Scientist: The surface this nanobody covers is mostly one helix of a response regulatory domain-containing protein, where small and branched hydrophobic side chains lie among charged ones.

The target sequence is: MRRLMIADGSDVVRKVGKRILSGMGFLVSEAASSLDALVRCEAELPNILIVDAGLEGALDLIGNIRRLPEGASVKIYYCVVEADLRKMMAGKRAGADDFLLKPFDRKILTNVFASQSMAA

The starting nanobody is: EVQLVESGGGLVQPGGSLTLSCAASGFTFSLFIMAWYRQAPGKKRELVAAVLPNGKTQYMDSVKGRFTISRDNAKNSVYLQMNSLRAEDTAVYYCAAMKLKNLNEEYWGQGTLVTVSS

Computed backbone of the complex, before any changes:
Amino acid sequence: MRRLMIADGSDVVRKVGKRILSGMGFLVSEAASSLDALVRCEAELPNILIVDAGLEGALDLIGNIRRLPEGASVKIYYCVVEADLRKMMAGKRAGADDFLLKPFDRKILTNVFASQSMAA
Amino acid sequence: EVQLVESGGGLVQPGGSLTLSCAASGFTFSLFIMAWYRQAPGKKRELVAAVLPNGKTQYMDSVKGRFTISRDNAKNSVYLQMNSLRAEDTAVYYCAAMKLKNLNEEYWGQGTLVTVSS
């Protein structure tokens, strides 16, 4: 079972995302802050990490994950409200593999992640 | 029944020290990440410090160098030594436990109040 972590300060976003992604076959965990995410990742790395750009220290979190043993194997999505080239490049420079636009719903999450729940 | 019981909170002057303790029961302590969170009035609960089963620790930036988390697996206890306390450290401090291999399994204590004031 593939593990996915949602790191986002919004309880609503995390709970909605968890419900949808769990329904696709992911084992979903949540982190409400960058430090929460880092502690949990140090204990057990996910296969996929979604990091909200609005989290304080989001870019530092991505960098810290990449420096962990096996951290290069984590597929990191940097989640942004707007398709802003500066933000997207900052996320990429920090180590993100891809991007996710907010708001997202079942259709968006299915389009992005459905093939990844089957990639094992 | 899982229990996390915090103690050691109180009133202390700026620059002072306190040691918080958390006694745990009802689960296999060595399989859990142990952590201290705090919540000040009107603020969101925030992670202060955590200690992993392998002994690795993490701290929020504002407490690094001032706070030390430790665990005693023989006594099923976790501690937070708080030095050089500041007014901004005033909060209810909560002990939390998060299970390895199922990080959605979390347990929380009732909290202990720390007030830093002249």
């Amino acid at each position: 079972m593939r593990r996915l972590m949602i790191a986002d300060g919004s309880d609503v976003v995390r709970k909605v995302g968890k419900r949808i992604l769990s329904g696709m076959g992911f084992l979903v965990s949540e982190a409400a802050s960058s430090l929460d995410a880092l502690v949990r990742c140090e204990a057990e790395l996910p296969n996929i990490l979604i990091v909200d750009a609005g989290l304080e220290g989001a870019l530092d979190l991505i960098g810290n994950i990449r420096r962990l043993p096996e951290g290069a194997s984590v597929k990191i999505y940097y989640c942004v409200v707007e398709a802003d080239l500066r933000k997207m490049m900052a996320g990429k420079r920090a180590g993100a593999d891809d991007f996710l636009l907010k708001p997202f719903d079942r259709k968006i999450l299915t389009n992005v992640f459905a093939s990844q729940s089957m990639a094992a | 029944e899982v229990q996390l019981v915090e103690s050691g909170g109180g009133l202390v002057q700026p620059g002072g020290s306190l040691t918080l303790s958390c006694a745990a029961s009802g689960f296999t302590f060595s399989l859990f990440i142990m952590a201290w969170y705090r919540q000040a009035p009107g603020k969101k609960r925030e992670l202060v410090a955590a200690v992993l089963p392998n002994g690795k620790t993490q701290y929020m930036d504002s407490v690094k160098g001032r706070f030390t988390i430790s665990r005693d697996n023989a006594k099923n206890s976790v501690y937070l030594q708080m030095n050089s306390l500041r007014a901004e450290d005033t909060a209810v401090y909560y002990c939390a436990a998060m299970k390895l291999k199922n990080l959605n399994e979390e347990y929380w204590g009732q909290g202990t109040l720390v007030t830093v004031s002249s």

How do they meet?

Colleague: Every structure and binding outcome here comes from computation, not from measurement. Numbering runs sequentially along each chain, with no antibody scheme. The binder's I33, L47, A50, L52 and L100 cover a patch formed mainly by target L35, V39 and A43. Around it, binder Y37 hydrogen-bonds to target D36, binder K56 and Q58 engage target E42, and binder E106 pairs with target R40.

Scientist: Call the best design so far the parent. What happens with L52F and N104A? Binder L52 in CDR2 rests on target E42 and A43, while N104 in CDR3 hydrogen-bonds to target K18 and the V28 backbone.

Colleague: The mutant is a poorer predicted binder, and it cannot be placed reliably on the target. The larger ring or the lost amide could be responsible.

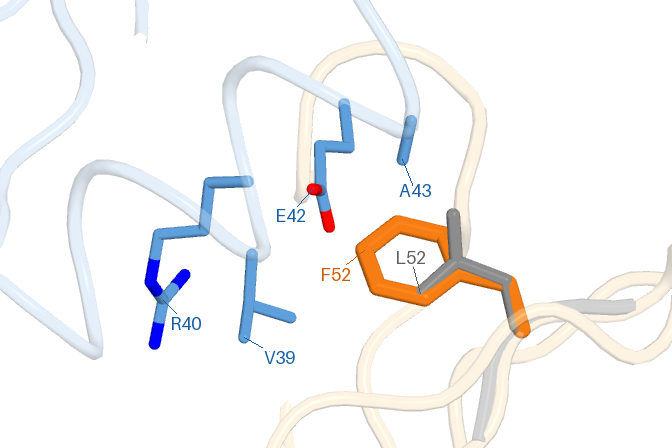
L52F laid onto the parent's pose, with the old side chain gray, the new one orange and target V39, R40, E42 and A43 blue. Here and below, any dashes link polar atoms that lie close in one sampled model; some don't hold up in repeat predictions, and the text doesn't count them.

Scientist: And L100M, where a CDR3 leucine lies against target A43?

Colleague: This is predicted to improve binding and becomes the parent. Methionine still covers A43. Binder Y37 gains a hydrogen bond to target R40 and binder L103 reaches target E44, though some contacts go, including binder N104's bond to target K18. An unbranched chain may let the loop settle differently.

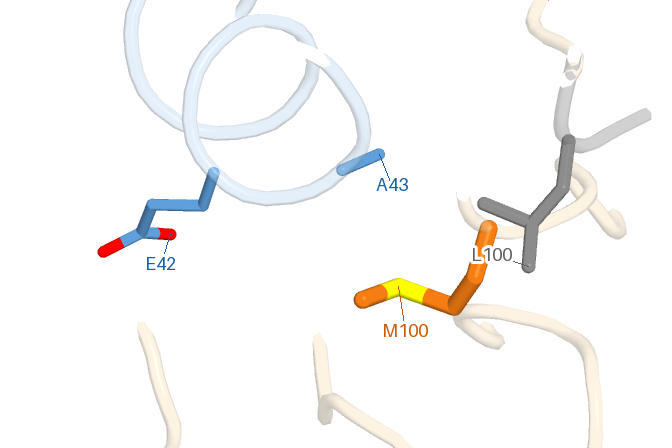
L100M beside target E42 and A43.

Scientist: What about A50G with K101G? A50 in CDR2 touches target V39, and K101 in CDR3 shares a backbone hydrogen bond with target A43.

Colleague: Predicted affinity decreases sharply, with no dependable binding arrangement. Glycine removes the methyl group facing V39 and may loosen CDR3, but these effects cannot be separated.

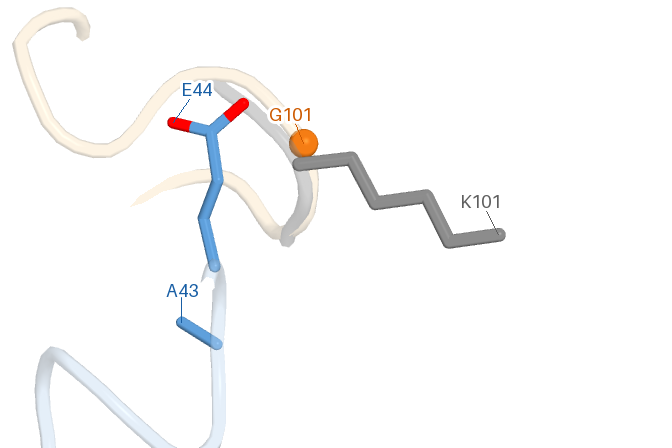
K101G laid onto the parent's pose near target A43 and E44.

Scientist: In CDR3, N102 grazes target E44 and L103 lies against target R40 and E44. How do N102F and L103Y fare?

Colleague: They score far below the parent. The binder shifts, with F102 against target R3, L27, S29, E44 and P46, and Y103 against target L27. The rings find contacts, but apparently at the expense of the original fit.

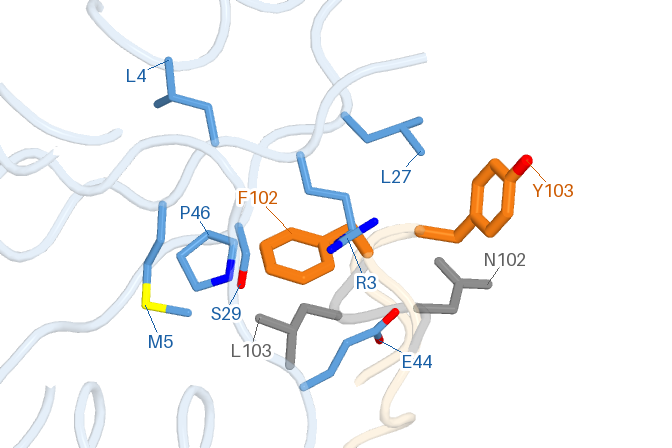
N102F and L103Y near target R3, L27, S29, E44 and P46, with the parent laid onto the new pose.

Scientist: Suppose L103A shortens that same leucine, and I33D replaces the CDR1 isoleucine covering target V39 and A43.

Colleague: The predicted effect is strongly negative, and the binder's position becomes uncertain. Burying a carboxylate against nonpolar residues is usually costly, and alanine offers less packing surface, so either could contribute.

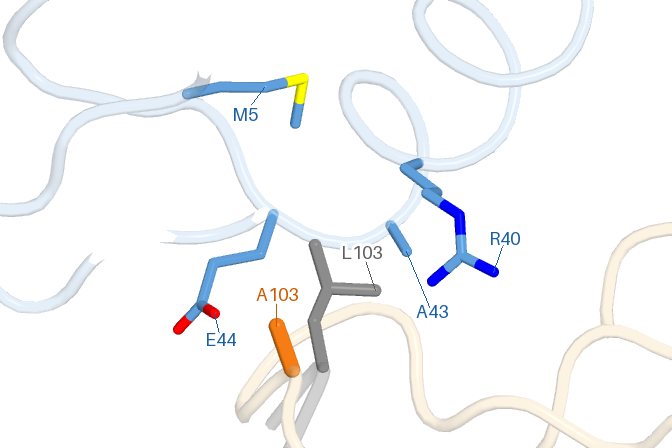
L103A laid onto the parent's pose near target M5, R40, A43 and E44.

Scientist: K56 in CDR2 forms a salt bridge with target E42, as E106 in CDR3 does with target R40. What do K56Q and E106F do?

Colleague: Together they are predicted to impair binding severely, and no convincing complex emerges. Each removes a charge that complements the helix, which is a plausible cause.

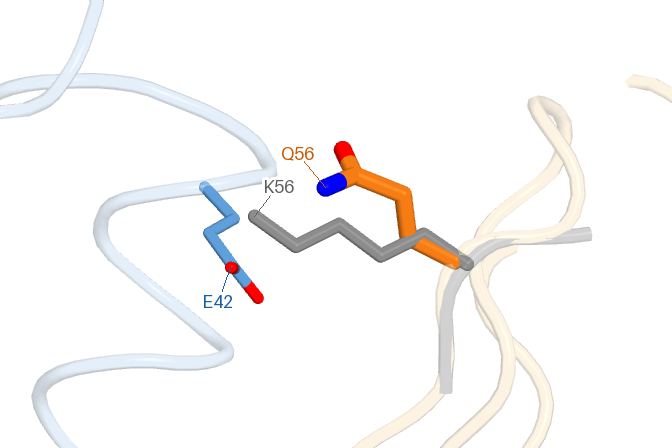
K56Q laid onto the parent's pose beside target E42.

Scientist: How about K99R and K101F in CDR3? K99 only brushes target A43, while K101 has that backbone bond to it.

Colleague: This mutant is a much poorer predicted binder. R99 makes no lasting contact, and F101 leans on target E44 without the bond to A43. The loop may have moved out of register, though neither mutation is isolated.

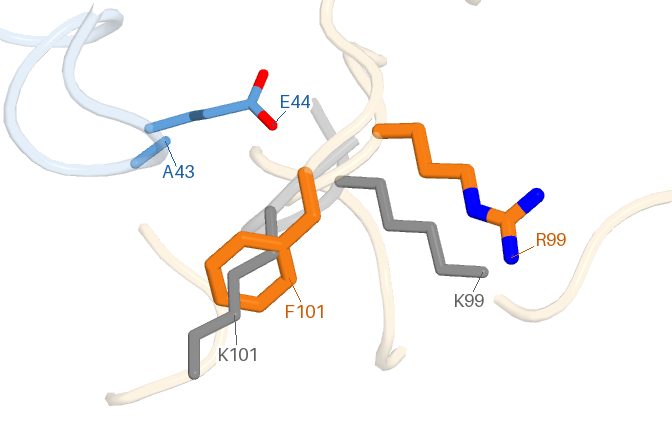
K101F and K99R near target A43 and E44.

Scientist: Take K56Y alone, replacing the lysine paired with target E42.

Colleague: It scores far below the parent and has no reliable placement. Tyrosine can donate a hydrogen bond but, like glutamine, is neutral. That suggests the positive charge matters here.

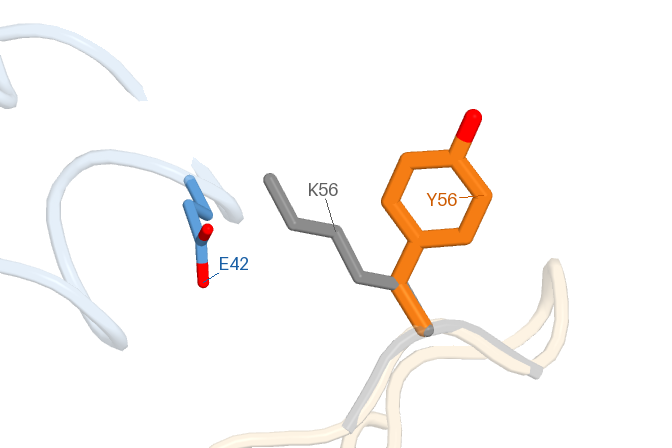
K56Y laid onto the parent's pose beside target E42.

Scientist: And K101I alone, at the backbone link to target A43?

Colleague: Predicted affinity decreases greatly, leaving the complex unresolved. The contacts don't explain this, since isoleucine has the same backbone groups. Lysine may support the loop's shape or suit the nearby acidic target E44.

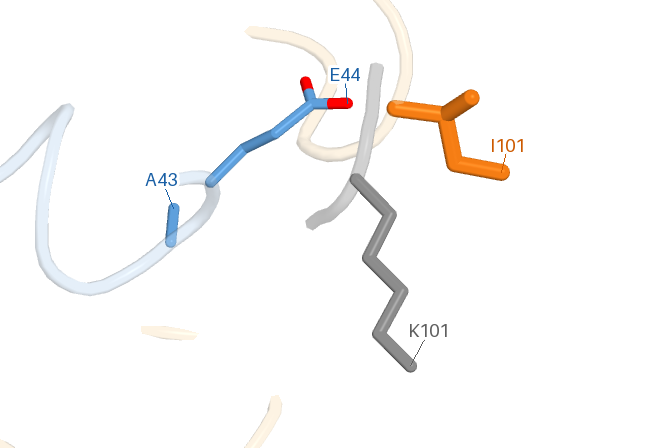
K101I near target A43 and E44.

Scientist: In CDR2, A50 meets target V39 and Y59 skims target L35. What follows from A50V with Y59S?

Colleague: A large negative predicted effect, with no trustworthy docking. Valine may crowd V39, or losing the tyrosine ring may unsettle the binder's own structure.

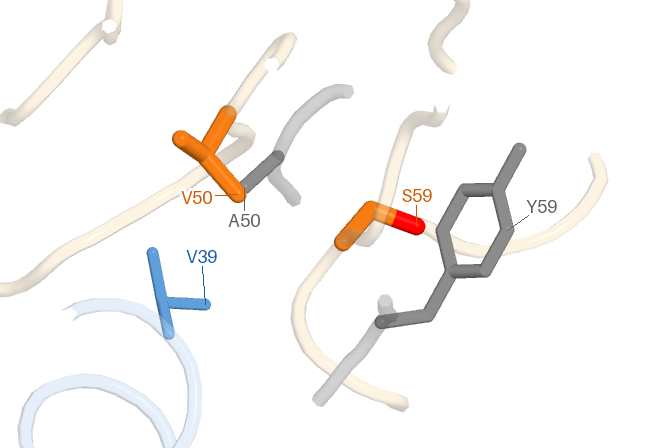
A50V and Y59S, with target V39.

Scientist: What if A50T changes that contact with target V39, while L103R replaces the leucine on target R40 and E44?

Colleague: The pair is predicted to impair binding greatly, and where it sits is unclear. Threonine adds bulk and polarity beside V39, while arginine could be repelled by R40. Either might account for it.

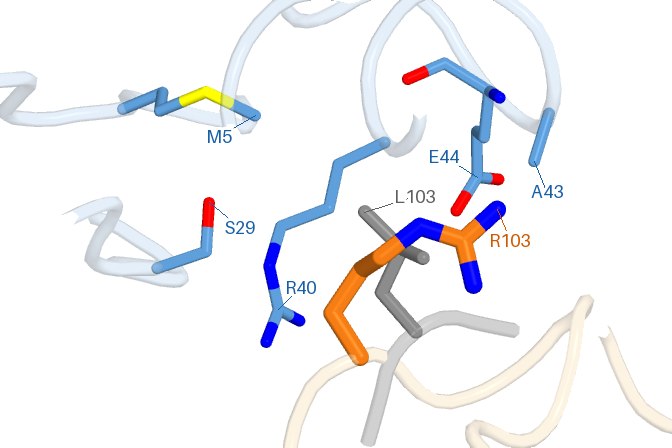
L103R among target M5, S29, R40, A43 and E44.

Scientist: Consider M98F and M100Y in CDR3. The methionines touch target R40 and A43, respectively.

Colleague: Predicted affinity increases, and both mutations pass into the parent. F98 spans target V39 and R40, and Y100 stays on A43, while binder I33 loses contact with V39. The rings may cover the helix more fully, though neither can take the credit alone.

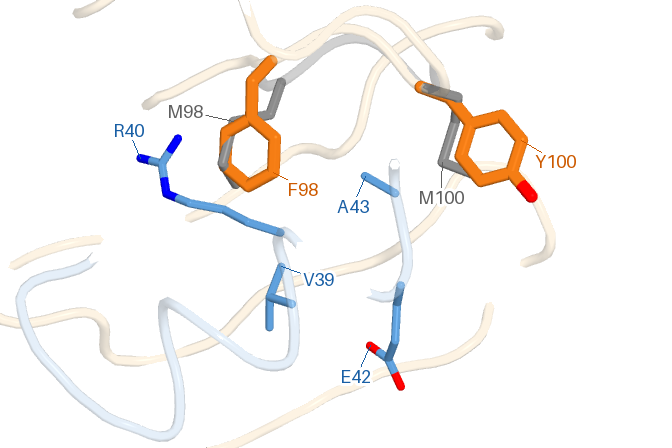
M98F and M100Y against target V39, R40, E42 and A43.

Scientist: In this parent, L103 rests on target R40 and E44, and its backbone hydrogen-bonds to E44. What does L103Q do?

Colleague: It scores below the parent. Glutamine only grazes target L27, and binder K101 loses its backbone bond to target A43, although binder I33, L52 and K56 gain contacts. Leucine's nonpolar shape probably helps seat the loop at the helix end.

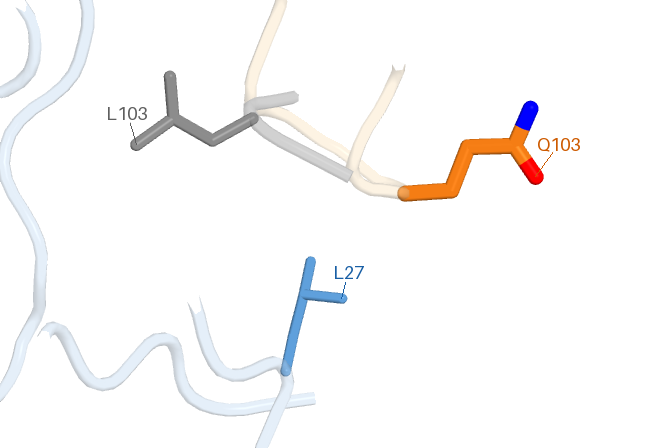
L103Q near target L27, with the parent laid onto the new pose.

Scientist: And I33Q, now that this CDR1 isoleucine touches just target A43?

Colleague: The mutant is a far poorer predicted binder, without a well-defined position. As with the mutant containing aspartate here, a polar group may be ill suited to this hydrophobic patch.

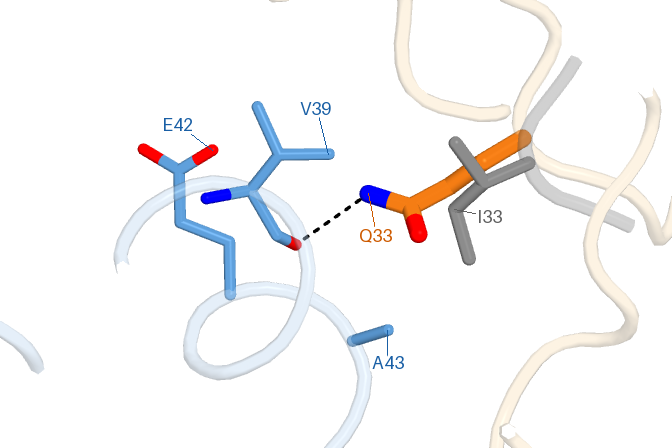
I33Q near target V39, E42 and A43.

Scientist: Binder N102 makes only glancing contact with target E44. How does N102R turn out?

Colleague: The predicted effect is strongly negative. No credible complex forms, despite the opposite charges on offer. So light a contact doesn't explain the loss, but asparagine may favor a turn that larger residues disturb.

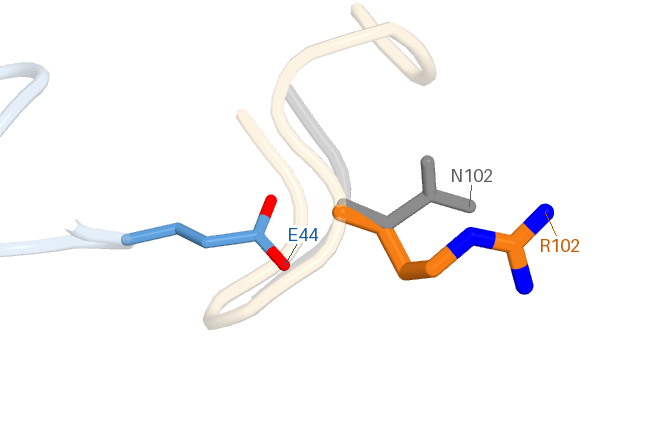
N102R beside target E44.

Scientist: What about L103F, at the leucine lying on target R40 and E44?

Colleague: Predicted affinity decreases steeply, and the binding arrangement is uncertain. Hydrophobicity alone seems insufficient. Given the other replacements here, leucine's size and shape probably matter too.

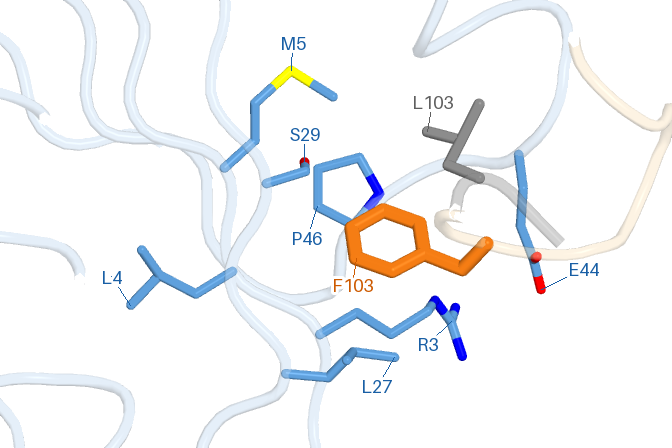
L103F with target R3, M5, L27, S29, E44 and P46.

Scientist: Binder F98 covers target V39 and R40, and K101 keeps its backbone bond to target A43. What of F98L with K101T?

Colleague: They score far below the parent, with no dependable placement. Leucine may cover less of the helix, but replacing K101 alone already carries a large predicted cost, so the ring's share is unknown.

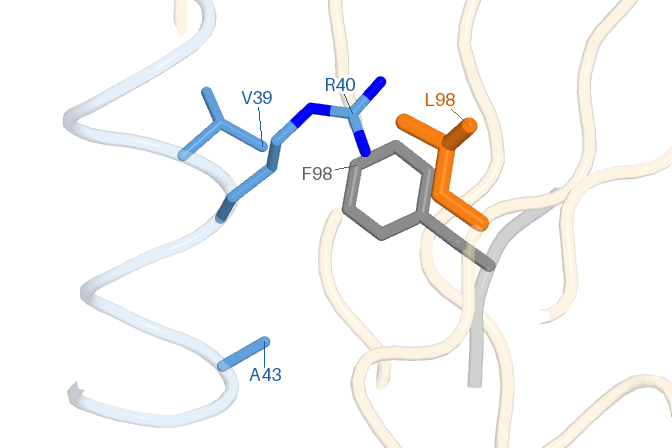
F98L near target V39, R40 and A43.

Scientist: N104 in CDR3 now rests against target L27. What happens with N104D?

Colleague: It is predicted to impair binding severely, and the binder finds no clear seat. Aspartate is about the same size as asparagine, so the likely difficulty is a negative charge beside a nonpolar residue, or the loss of the amide's hydrogen-bond donor.

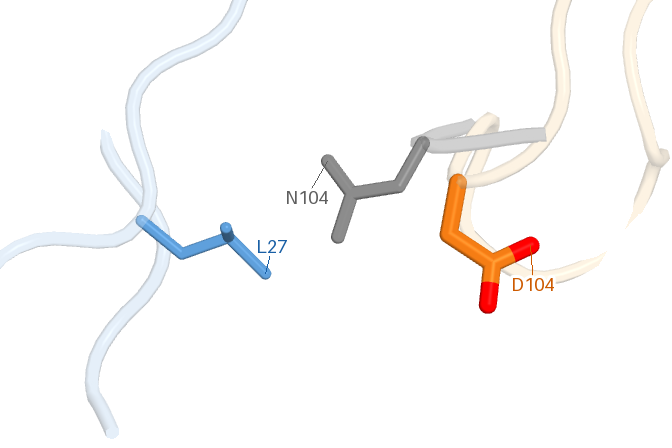
N104D laid onto the parent's pose beside target L27.

Scientist: And I33L, changing the branching of the side chain on target A43?

Colleague: Predicted binding is essentially unchanged, so the parent keeps isoleucine. Leucine touches target V39 instead. Binder K56 and L103 gain packing against target E42 and A43, respectively, while binder E106 loses its salt bridge to target R40. These changes may offset one another.

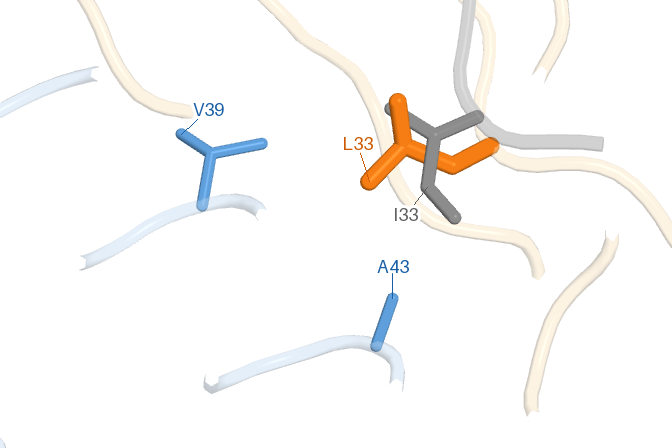
I33L near target V39 and A43.

Scientist: Which design comes out best overall?

Colleague: The one carrying M98F and L100Y relative to the start, with position 100 passing through methionine. It is a far better predicted binder than the starting nanobody, although confidence in its modelled interface is only moderate.

Its sequence is: EVQLVESGGGLVQPGGSLTLSCAASGFTFSLFIMAWYRQAPGKKRELVAAVLPNGKTQYMDSVKGRFTISRDNAKNSVYLQMNSLRAEDTAVYYCAAFKYKNLNEEYWGQGTLVTVSS

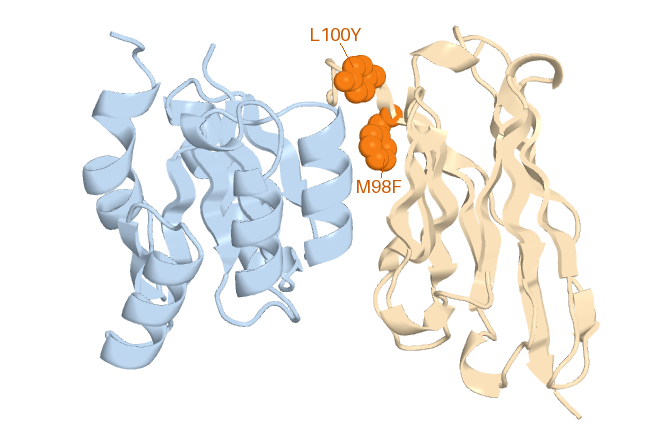
The whole final complex, with the target pale blue, the binder pale orange and the side chains that differ from the start as orange spheres.

Scientist: So what does this target want from a binder?

Colleague: The predictions favor close hydrophobic cover over target V39, A43 and the stalk of R40. On the binder, that means F98 and Y100 together, isoleucine or leucine at 33, and leucine at 103. Alanine at 50 also fits, though its replacements all come with other mutations.

Around that patch, they favor a positive side chain at binder 56 facing target E42. Binder E106 pairs with target R40, but one mutant loses that bridge at no net predicted cost. Binder Y37, L47 and Q58 also hold the helix in the model, and binder K44 bonds to the backbone of target G9, though none of these is varied.

In CDR3, the predictions favor keeping K101, N102 and N104, even though their side-chain contacts look modest. They disfavor polar residues at 33, loss of the charge at 56, aromatic or polar replacements at 103, and a negative charge at 104.